Q: What is the target, and where does the antibody meet it?

A: It is a Sen15 domain-containing protein from Glossina, named for a tRNA-splicing endonuclease subunit; the sequence may cover just one domain. The site spans strands, loops and neighboring helices. All structures and binding effects here are computed, not measured.

Q: The target sequence is: MNFITMLKDFQSMGCTDQSKCAVACRVYMDLVEDKRYTDIKKIFDENLNIIYLKSQFSTTGLVTILPTLDCQEVDFQLIEQLQSKNENKSLTLAICDTSSNILYYKLTNGFVEKT

The starting antibody Fv is: VH: QVQLQESGPGLVKPSETLSLTCTVSGGSVSSKKYLWGWIRQPPGKGLEWIGSIKNGESTYYNPSLKSRVTISVDTSKNQFSLKMNSMTAADTAVYYCARGSRLYYYDPYLLISIYIQYWGQGTLVTVSS VL: QSALTQPPSVSGAPGQRVAISCTGSSANIGAGADVHWYQQLPRTAPKLLIYGNDILPSGVPDRFSGSQSGTSASLVITGLQPEDEADYFCQSRGLGPGTLVFGTGTKVTVL

Predicted structure:
């Protein structure tokens, strides 16, 4: 999988923030190549100006992944909006540093787990 | 914070043209991010999307109404408008102006979904002799 | 462009759970298009309740939730309150580019 080719998919969704496109692309490639996720939808919300990923991860329902840079402030109101009380959905924060290392923090019904 | 206000006549005679204007405050109608649209609701009935305009792109219309509808933008007044020709009694409804936003999905084809965050208060238009 | 199908009405007592279905086709919901939901209180304009299947805008109580599966979507209200008595409409993309379509609407009655 080629980063530049995949980055074009994220850019074609209309997001003009190139750092958001790059972080989302980096997280997407990690999920597909290293974490073996399947059927990942790439989503750009033009109103909120965010890119997020959704996957039907095997047996537990939908997983929503929010790519973010480690230097950015965490928007807890956005996280609360994306986090559902539906037991068939979970939110994972994917925090990417400037060296392209990614840490995943899963939120389930008020719990945060490093993955 | 964004507010939308419909203005126009409440009574239209059969076969005449409806003209409504939506005034936008707390935002700019010239923004490329949003769709500016019209939705109607006959009394006691459901919602029907009429059309939307995305500045710098295309105007999109409900295929069943397309032949008699025009949506336009006046950036100098921060307004957008609906014209609907050949009005009949079946067109009696509350008319809402609205601001929509896109969700984009890509895999492997680009899909677009539109949600409506802001609605005007609505204006009743009655078509009667 | 047919409307999305919703039951005409559902009812429940205060504190109960109610669910509203929204059924589309393989061309919209079944193709992966999101479903959005609007609440219309009596004699008011609709307001956005849920978008992107399951995202609650700021200020919407968390007793509202949404989901999508196959060609259908569902709005669930837990802990039903008297102020939830309203009409609820789903909405998704239409068949043409840039178009959208509403559901037939569901009246929720609180007993």

Numbering runs sequentially along each chain, with HC for the binder's heavy chain and LC for its light chain. How does HC p.Tyr105Phe fare? This CDR-H3 tyrosine rests against target Ile43.

A: It underperforms the starting design badly in silico and cannot be placed reliably. Only a hydroxyl is removed, and the contacts do not explain the drop.

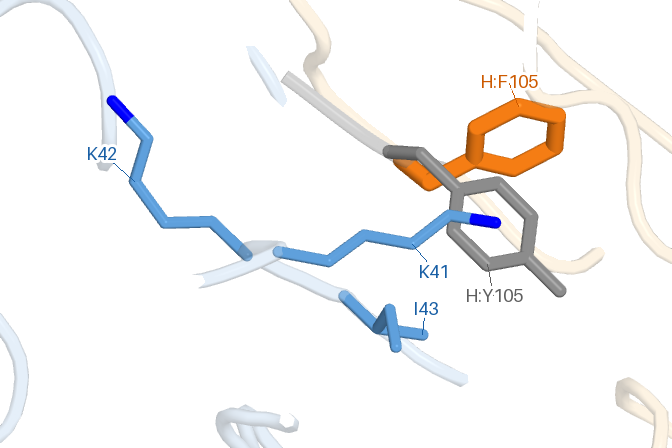
HC p.Tyr105Phe beside target Lys41, Lys42 and Ile43, with the old side chain gray, the new one orange and the target blue. These views use one predicted model apiece and draw its polar contacts as dashes; the text follows the consensus of the predictions, so the two can differ.

Q: What about LC p.Tyr51Gly? This framework tyrosine hydrogen-bonds to target Asp45.

A: It ranks far worse, with no dependable pose. Glycine offers neither hydroxyl nor ring, so it probably removes both a polar contact and support for nearby loops.

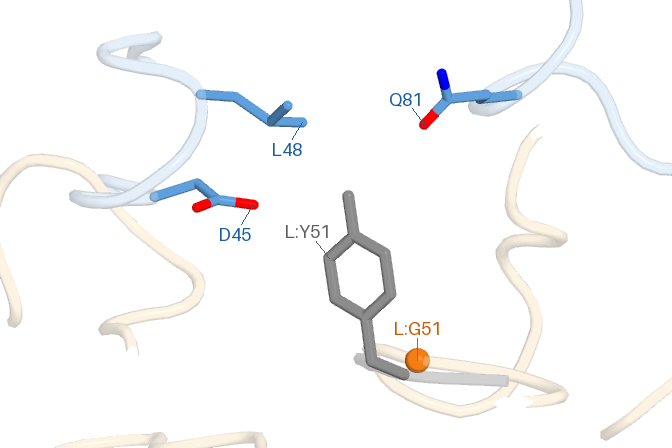
LC p.Tyr51Gly laid onto the earlier pose, with target Asp45, Leu48 and Gln81.

Q: And HC p.Tyr34Thr with HC p.Leu110Met? The tyrosine grazes target Asn47, and the leucine brushes target Ser12 and Met13.

A: The pair is computed to be unfavorable, and its placement is uncertain. Such light contacts explain little, and either mutation could be responsible.

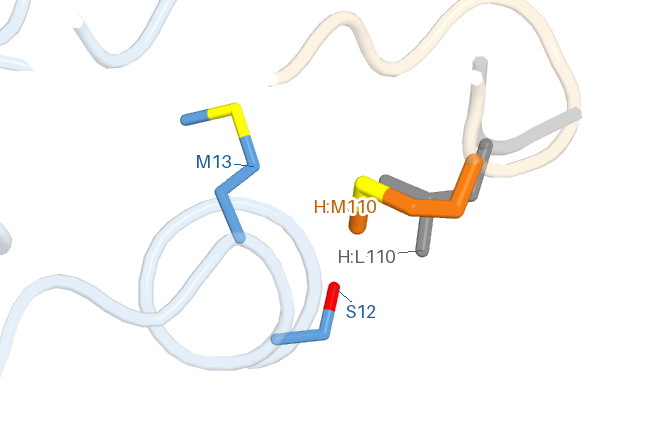
HC p.Leu110Met near target Ser12 and Met13.

Q: What happens with HC p.Tyr105Val, again replacing the ring against target Ile43?

A: The modelled interaction gets much stronger, making this the best design so far. Valine keeps the Ile43 contact. HC Tyr34 now hydrogen-bonds to target Asn47, and HC Lys33 to its backbone, although Lys33 leaves target Glu46 and LC Asp54 loses a salt bridge to target Lys89. Valine is compact and favors extended backbone, so it may seat CDR-H3 along the target strand better than either aromatic residue.

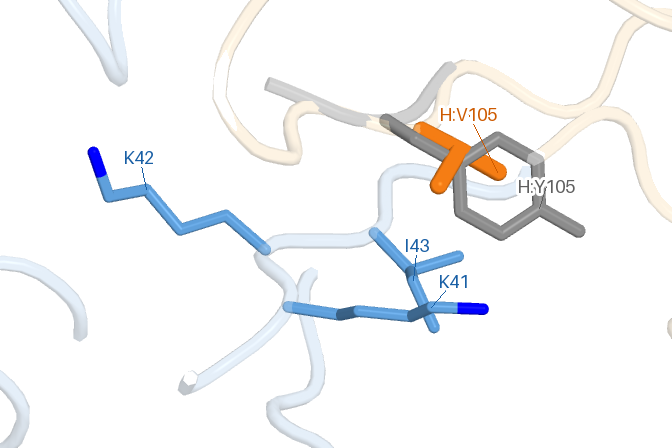
HC p.Tyr105Val beside target Lys41, Lys42 and Ile43.

Q: From there, what about HC p.Val105Glu with LC p.Gly52Gln? The valine touches target Ile43, and the glycine backbone hydrogen-bonds to target Lys54.

A: This mutant is expected to be a far weaker binder, and no clear pose emerges. A charge may suit Ile43 poorly, or glutamine may crowd the space glycine leaves open.

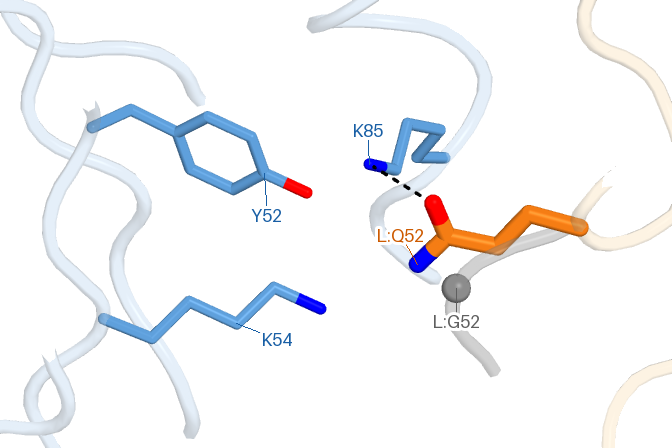
LC p.Gly52Gln with target Tyr52, Lys54 and Lys85.

Q: How about HC p.Arg99Leu with HC p.Tyr115Arg? The arginine skims target Asn47, while the tyrosine lies against target Asp45 and hydrogen-bonds to both.

A: They rank far worse, leaving the binding mode unresolved. Arginine could in principle pair with Asp45, but may not reproduce the tyrosine's geometry. The leucine could also contribute.

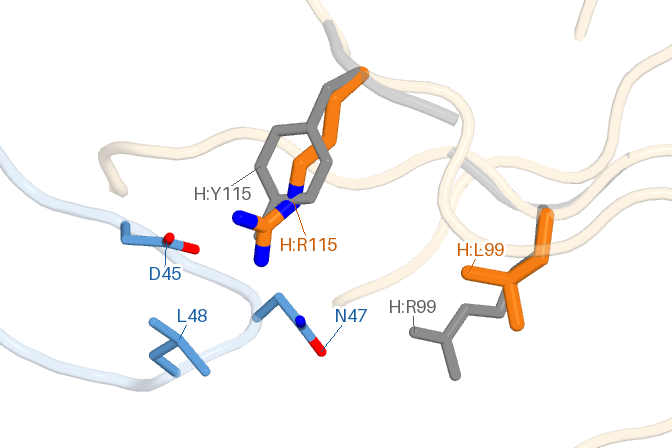
HC p.Tyr115Arg and HC p.Arg99Leu laid onto the earlier pose, with target Asp45, Asn47 and Leu48.

Q: What does HC p.Tyr34Leu do? The tyrosine now leans on target Asn47 and hydrogen-bonds to it.

A: It underperforms in silico. Leucine still touches Asn47 but cannot form that bond. HC Tyr115 loses its own bond to Asn47, HC Lys33 loses close contact there, and HC Tyr104 leaves target Gly14. Although the salt bridge to target Lys89 returns, the polar network around Asn47 seems to matter more.

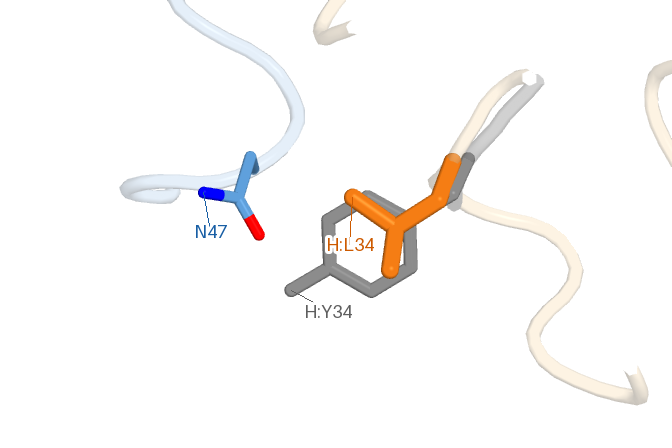
HC p.Tyr34Leu beside target Asn47.

Q: And HC p.Tyr104Asp with LC p.Leu56Ile? The tyrosine contacts target Met13, Gly14, Phe44 and Glu46, pairing its backbone with Phe44. The leucine only brushes target Gln81.

A: The combination is computed to be highly unfavorable and yields no trustworthy pose. Aspartate is the likelier cause, since it replaces a broad ring with a charge near nonpolar residues and Glu46, but it is not tested alone.

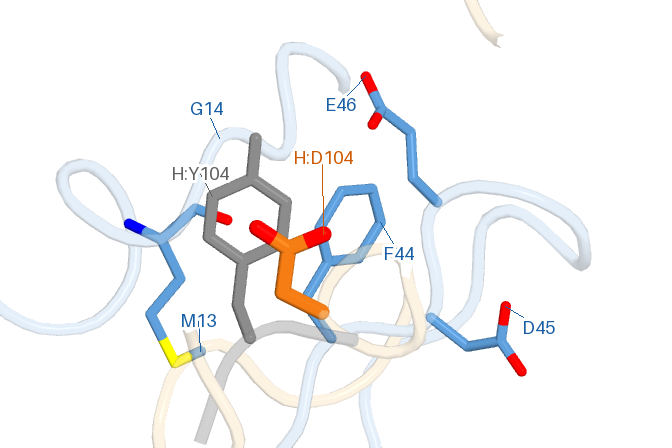
HC p.Tyr104Asp laid onto the earlier pose, with target Met13, Gly14, Phe44, Asp45 and Glu46.

Q: What about LC p.Ile55Val, where isoleucine sits against target Tyr52?

A: It ranks about the same and is not kept. Valine touches target Leu82 instead, while LC Tyr51 bonds to target Asp45 and LC Asp54 pairs with target Lys89. Either branched nonpolar residue apparently fits.

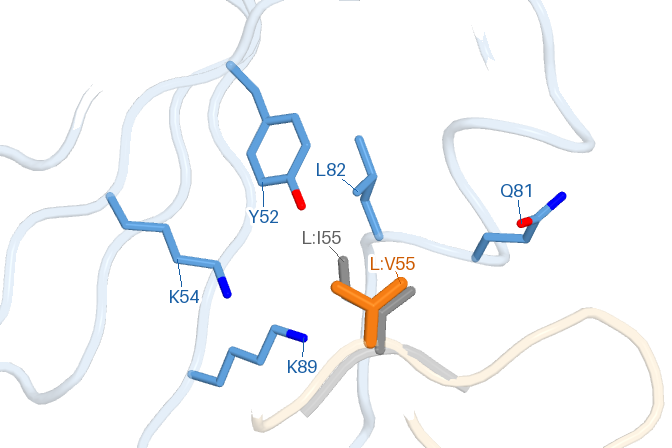
LC p.Ile55Val among target Tyr52, Lys54, Gln81, Leu82 and Lys89.

Q: How do HC p.Leu103Val and HC p.Tyr106Glu fare together? The leucine contacts target Ile43 and Asp45. The tyrosine touches target Asp9, Met13 and Lys42, hydrogen-bonding to Asp9 and pairing backbones with Lys42.

A: The modelled interaction gets much weaker, with no reliable placement. Glutamate may repel Asp9, and the shorter valine may cover the strand less well; their effects cannot be separated.

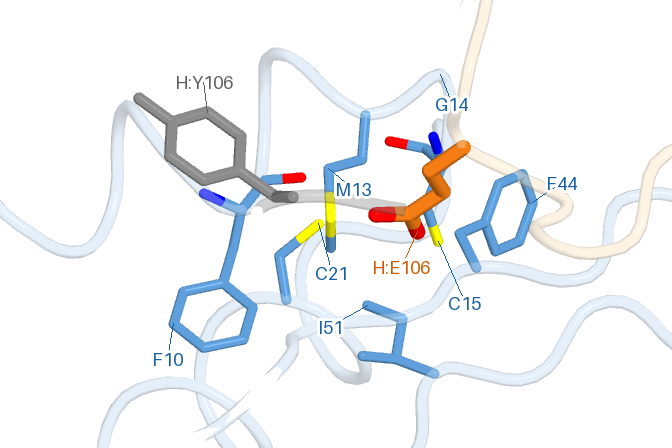
HC p.Tyr106Glu laid onto the earlier pose, with target residues including Phe10, Met13, Cys21 and Phe44.

Q: What about HC p.Asp107Ser with LC p.Arg93Lys? The aspartate lies against target Lys41, and the arginine has no lasting target contact.

A: This mutant outperforms in silico, and both mutations are carried forward. Serine still touches Lys41, and the new lysine makes no stable target contact. The contacts do not explain the gain, though an acid is evidently not required beside Lys41.

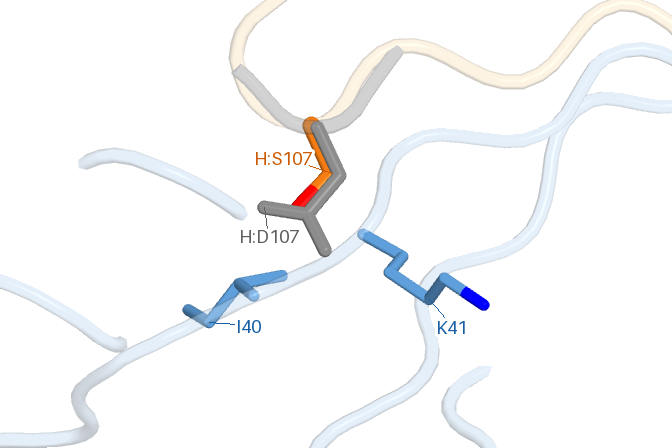
HC p.Asp107Ser beside target Ile40 and Lys41.

Q: And HC p.Tyr106Lys with HC p.Gln117Leu? The tyrosine bonds to target Asp9 and the Lys42 backbone and touches Met13, while the glutamine hydrogen-bonds to target Asn47.

A: It is expected to be a stronger binder and becomes the best design so far. Lysine forms a salt bridge with Asp9 and keeps the backbone pairing, giving up Met13. Leucine merely grazes Asn47. Complementing Asp9 is a plausible reason, consistent with the earlier glutamate mutant, but neither mutation is isolated.

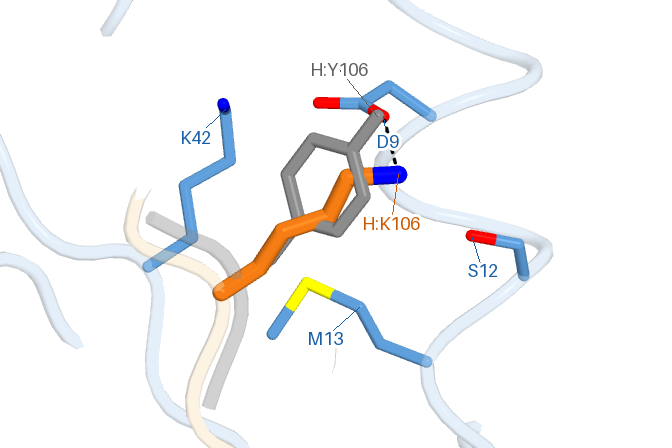
HC p.Tyr106Lys with target Asp9, Ser12, Met13 and Lys42.

Q: What happens with HC p.Ile112Val and LC p.Leu56Arg? The isoleucine has no persistent target contact, and the leucine skims target Gln81.

A: The ranking is essentially unchanged, so neither is kept. Valine also lacks a lasting contact, and arginine only brushes target Gln81 and Gln83. Both positions seem peripheral.

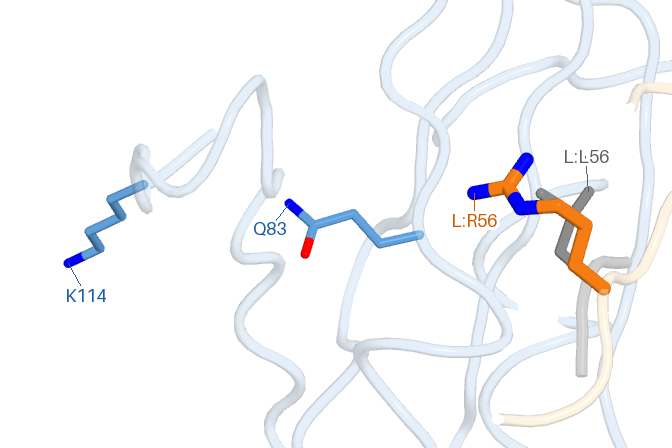
LC p.Leu56Arg near target Gln83 and Lys114.

Q: How about LC p.Asp54Gln? The aspartate forms a salt bridge with target Lys54.

A: The modelled interaction gets weaker. Neutral glutamine hydrogen-bonds to target Lys89 instead. HC Tyr34 loses target Asn47 and HC Tyr104 loses target Glu46, although HC Arg102 gains contact with Glu46 and LC Tyr51 bonds to target Asp45. The charge pair probably helps hold the whole Fv in position.

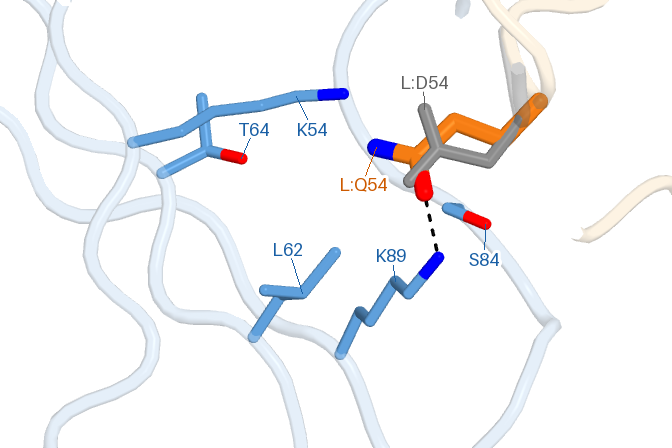
LC p.Asp54Gln with target Lys54, Leu62, Thr64, Ser84 and Lys89.

Q: And HC p.Arg99Thr with HC p.Val105Trp? Here the arginine hydrogen-bonds to target Asn47, and the valine touches target Ile43.

A: The mutant underperforms by a wide margin in silico. Tryptophan reaches target Lys41 as well as Ile43, and LC Tyr51 bonds to target Asp45. However, threonine and HC Tyr34 lose Asn47, and HC Tyr115 no longer rests against Asp45. A bulky ring may unseat the loop, as suspected for tyrosine and phenylalanine, but losing the arginine could matter as much.

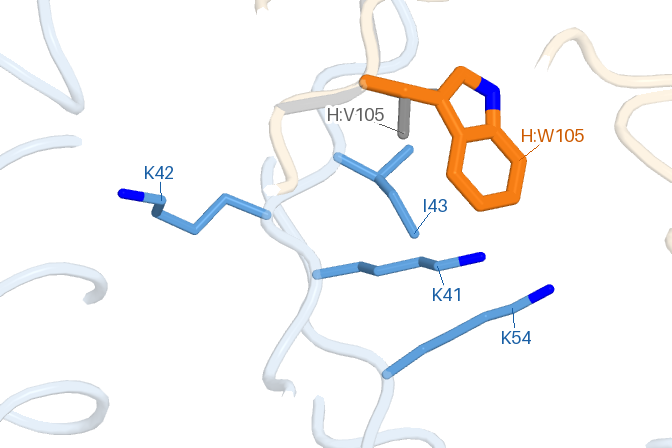
HC p.Val105Trp with target Lys41, Lys42, Ile43 and Lys54.

Q: What about LC p.Ile55Val with LC p.Leu100Ala? The isoleucine now contacts target Tyr52 and Gln81, while the leucine has no stable target contact.

A: The pair is computed to be roughly neutral and is not adopted. Valine touches target Gln81 and Leu82, alanine makes no lasting contact, and LC Tyr51 bonds to target Asp45. Again, position 55 appears to tolerate trimming.

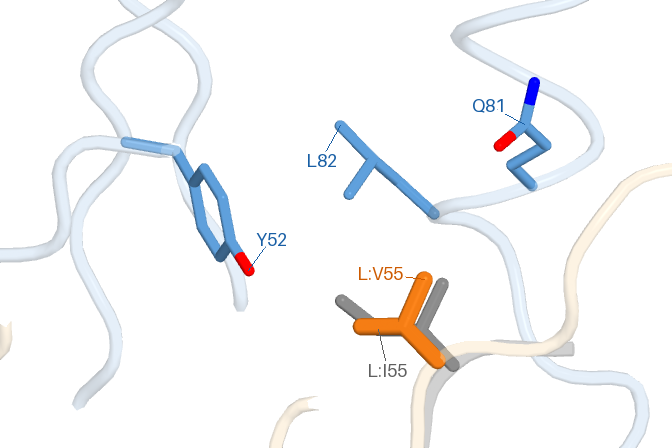
LC p.Ile55Val with target Tyr52, Gln81 and Leu82.

Q: And LC p.Leu56Arg with LC p.Leu95Pro? Leu56 grazes target Gln81, and Leu95 has no persistent target contact.

A: This ranks about level with the best design so far and is not kept. Arginine hydrogen-bonds to the target Gln83 backbone, LC Tyr51 bonds to target Asp45, and proline makes no lasting contact. Bonds at the rim may add little because water competes for them.

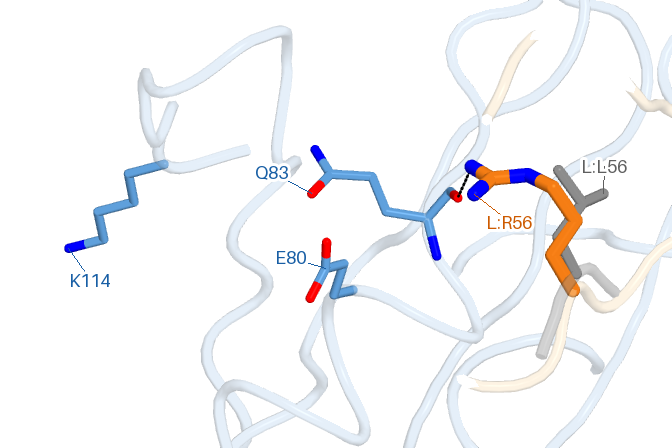
LC p.Leu56Arg with target Glu80, Gln83 and Lys114.

Q: Which design comes out best overall?

A: It carries HC p.Tyr105Val, p.Tyr106Lys, p.Asp107Ser and p.Gln117Leu, plus LC p.Arg93Lys. It ranks far better than the start, with a confidently predicted interface.

Its sequence is: VH: QVQLQESGPGLVKPSETLSLTCTVSGGSVSSKKYLWGWIRQPPGKGLEWIGSIKNGESTYYNPSLKSRVTISVDTSKNQFSLKMNSMTAADTAVYYCARGSRLYVKSPYLLISIYILYWGQGTLVTVSS VL: QSALTQPPSVSGAPGQRVAISCTGSSANIGAGADVHWYQQLPRTAPKLLIYGNDILPSGVPDRFSGSQSGTSASLVITGLQPEDEADYFCQSKGLGPGTLVFGTGTKVTVL

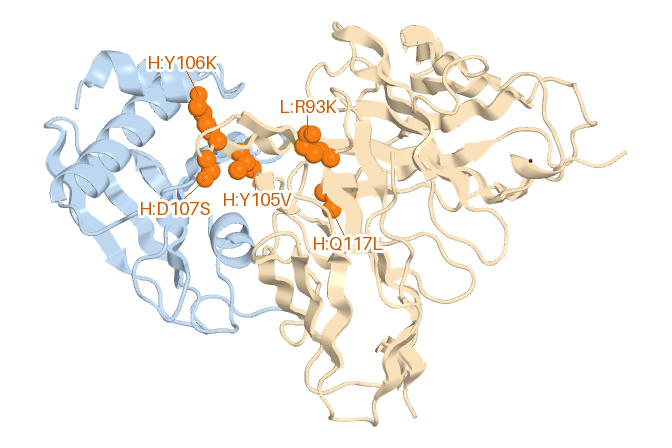
The whole final complex, with the target pale blue, the binder pale orange and side chains that differ from the start as orange spheres.

Q: What does this target want from a binder?

A: The predictions favor a CDR-H3 running alongside the target strand, with HC Arg102, Tyr104 and Lys106 pairing backbones with target Glu46, Phe44 and Lys42. The best-supported side-chain choice is compact, nonpolar valine at HC 105 against target Ile43. Evidence from paired mutations also favors a ring at HC 104 near target Met13 and Phe44, a positive charge at HC 106 for target Asp9, and leucine at HC 103.

Around target Asp45 and Asn47, they favor hydrogen-bonding side chains, namely HC Tyr34, Arg99 and Tyr115. On the light chain, they favor tyrosine at 51 and an acid at 54 facing target Lys54, while positions 55 and 56 allow some variation.

They argue against aromatic bulk at HC 105, stripping LC Tyr51 or neutralizing LC Asp54, and, less certainly, against acids at HC 104 to 106.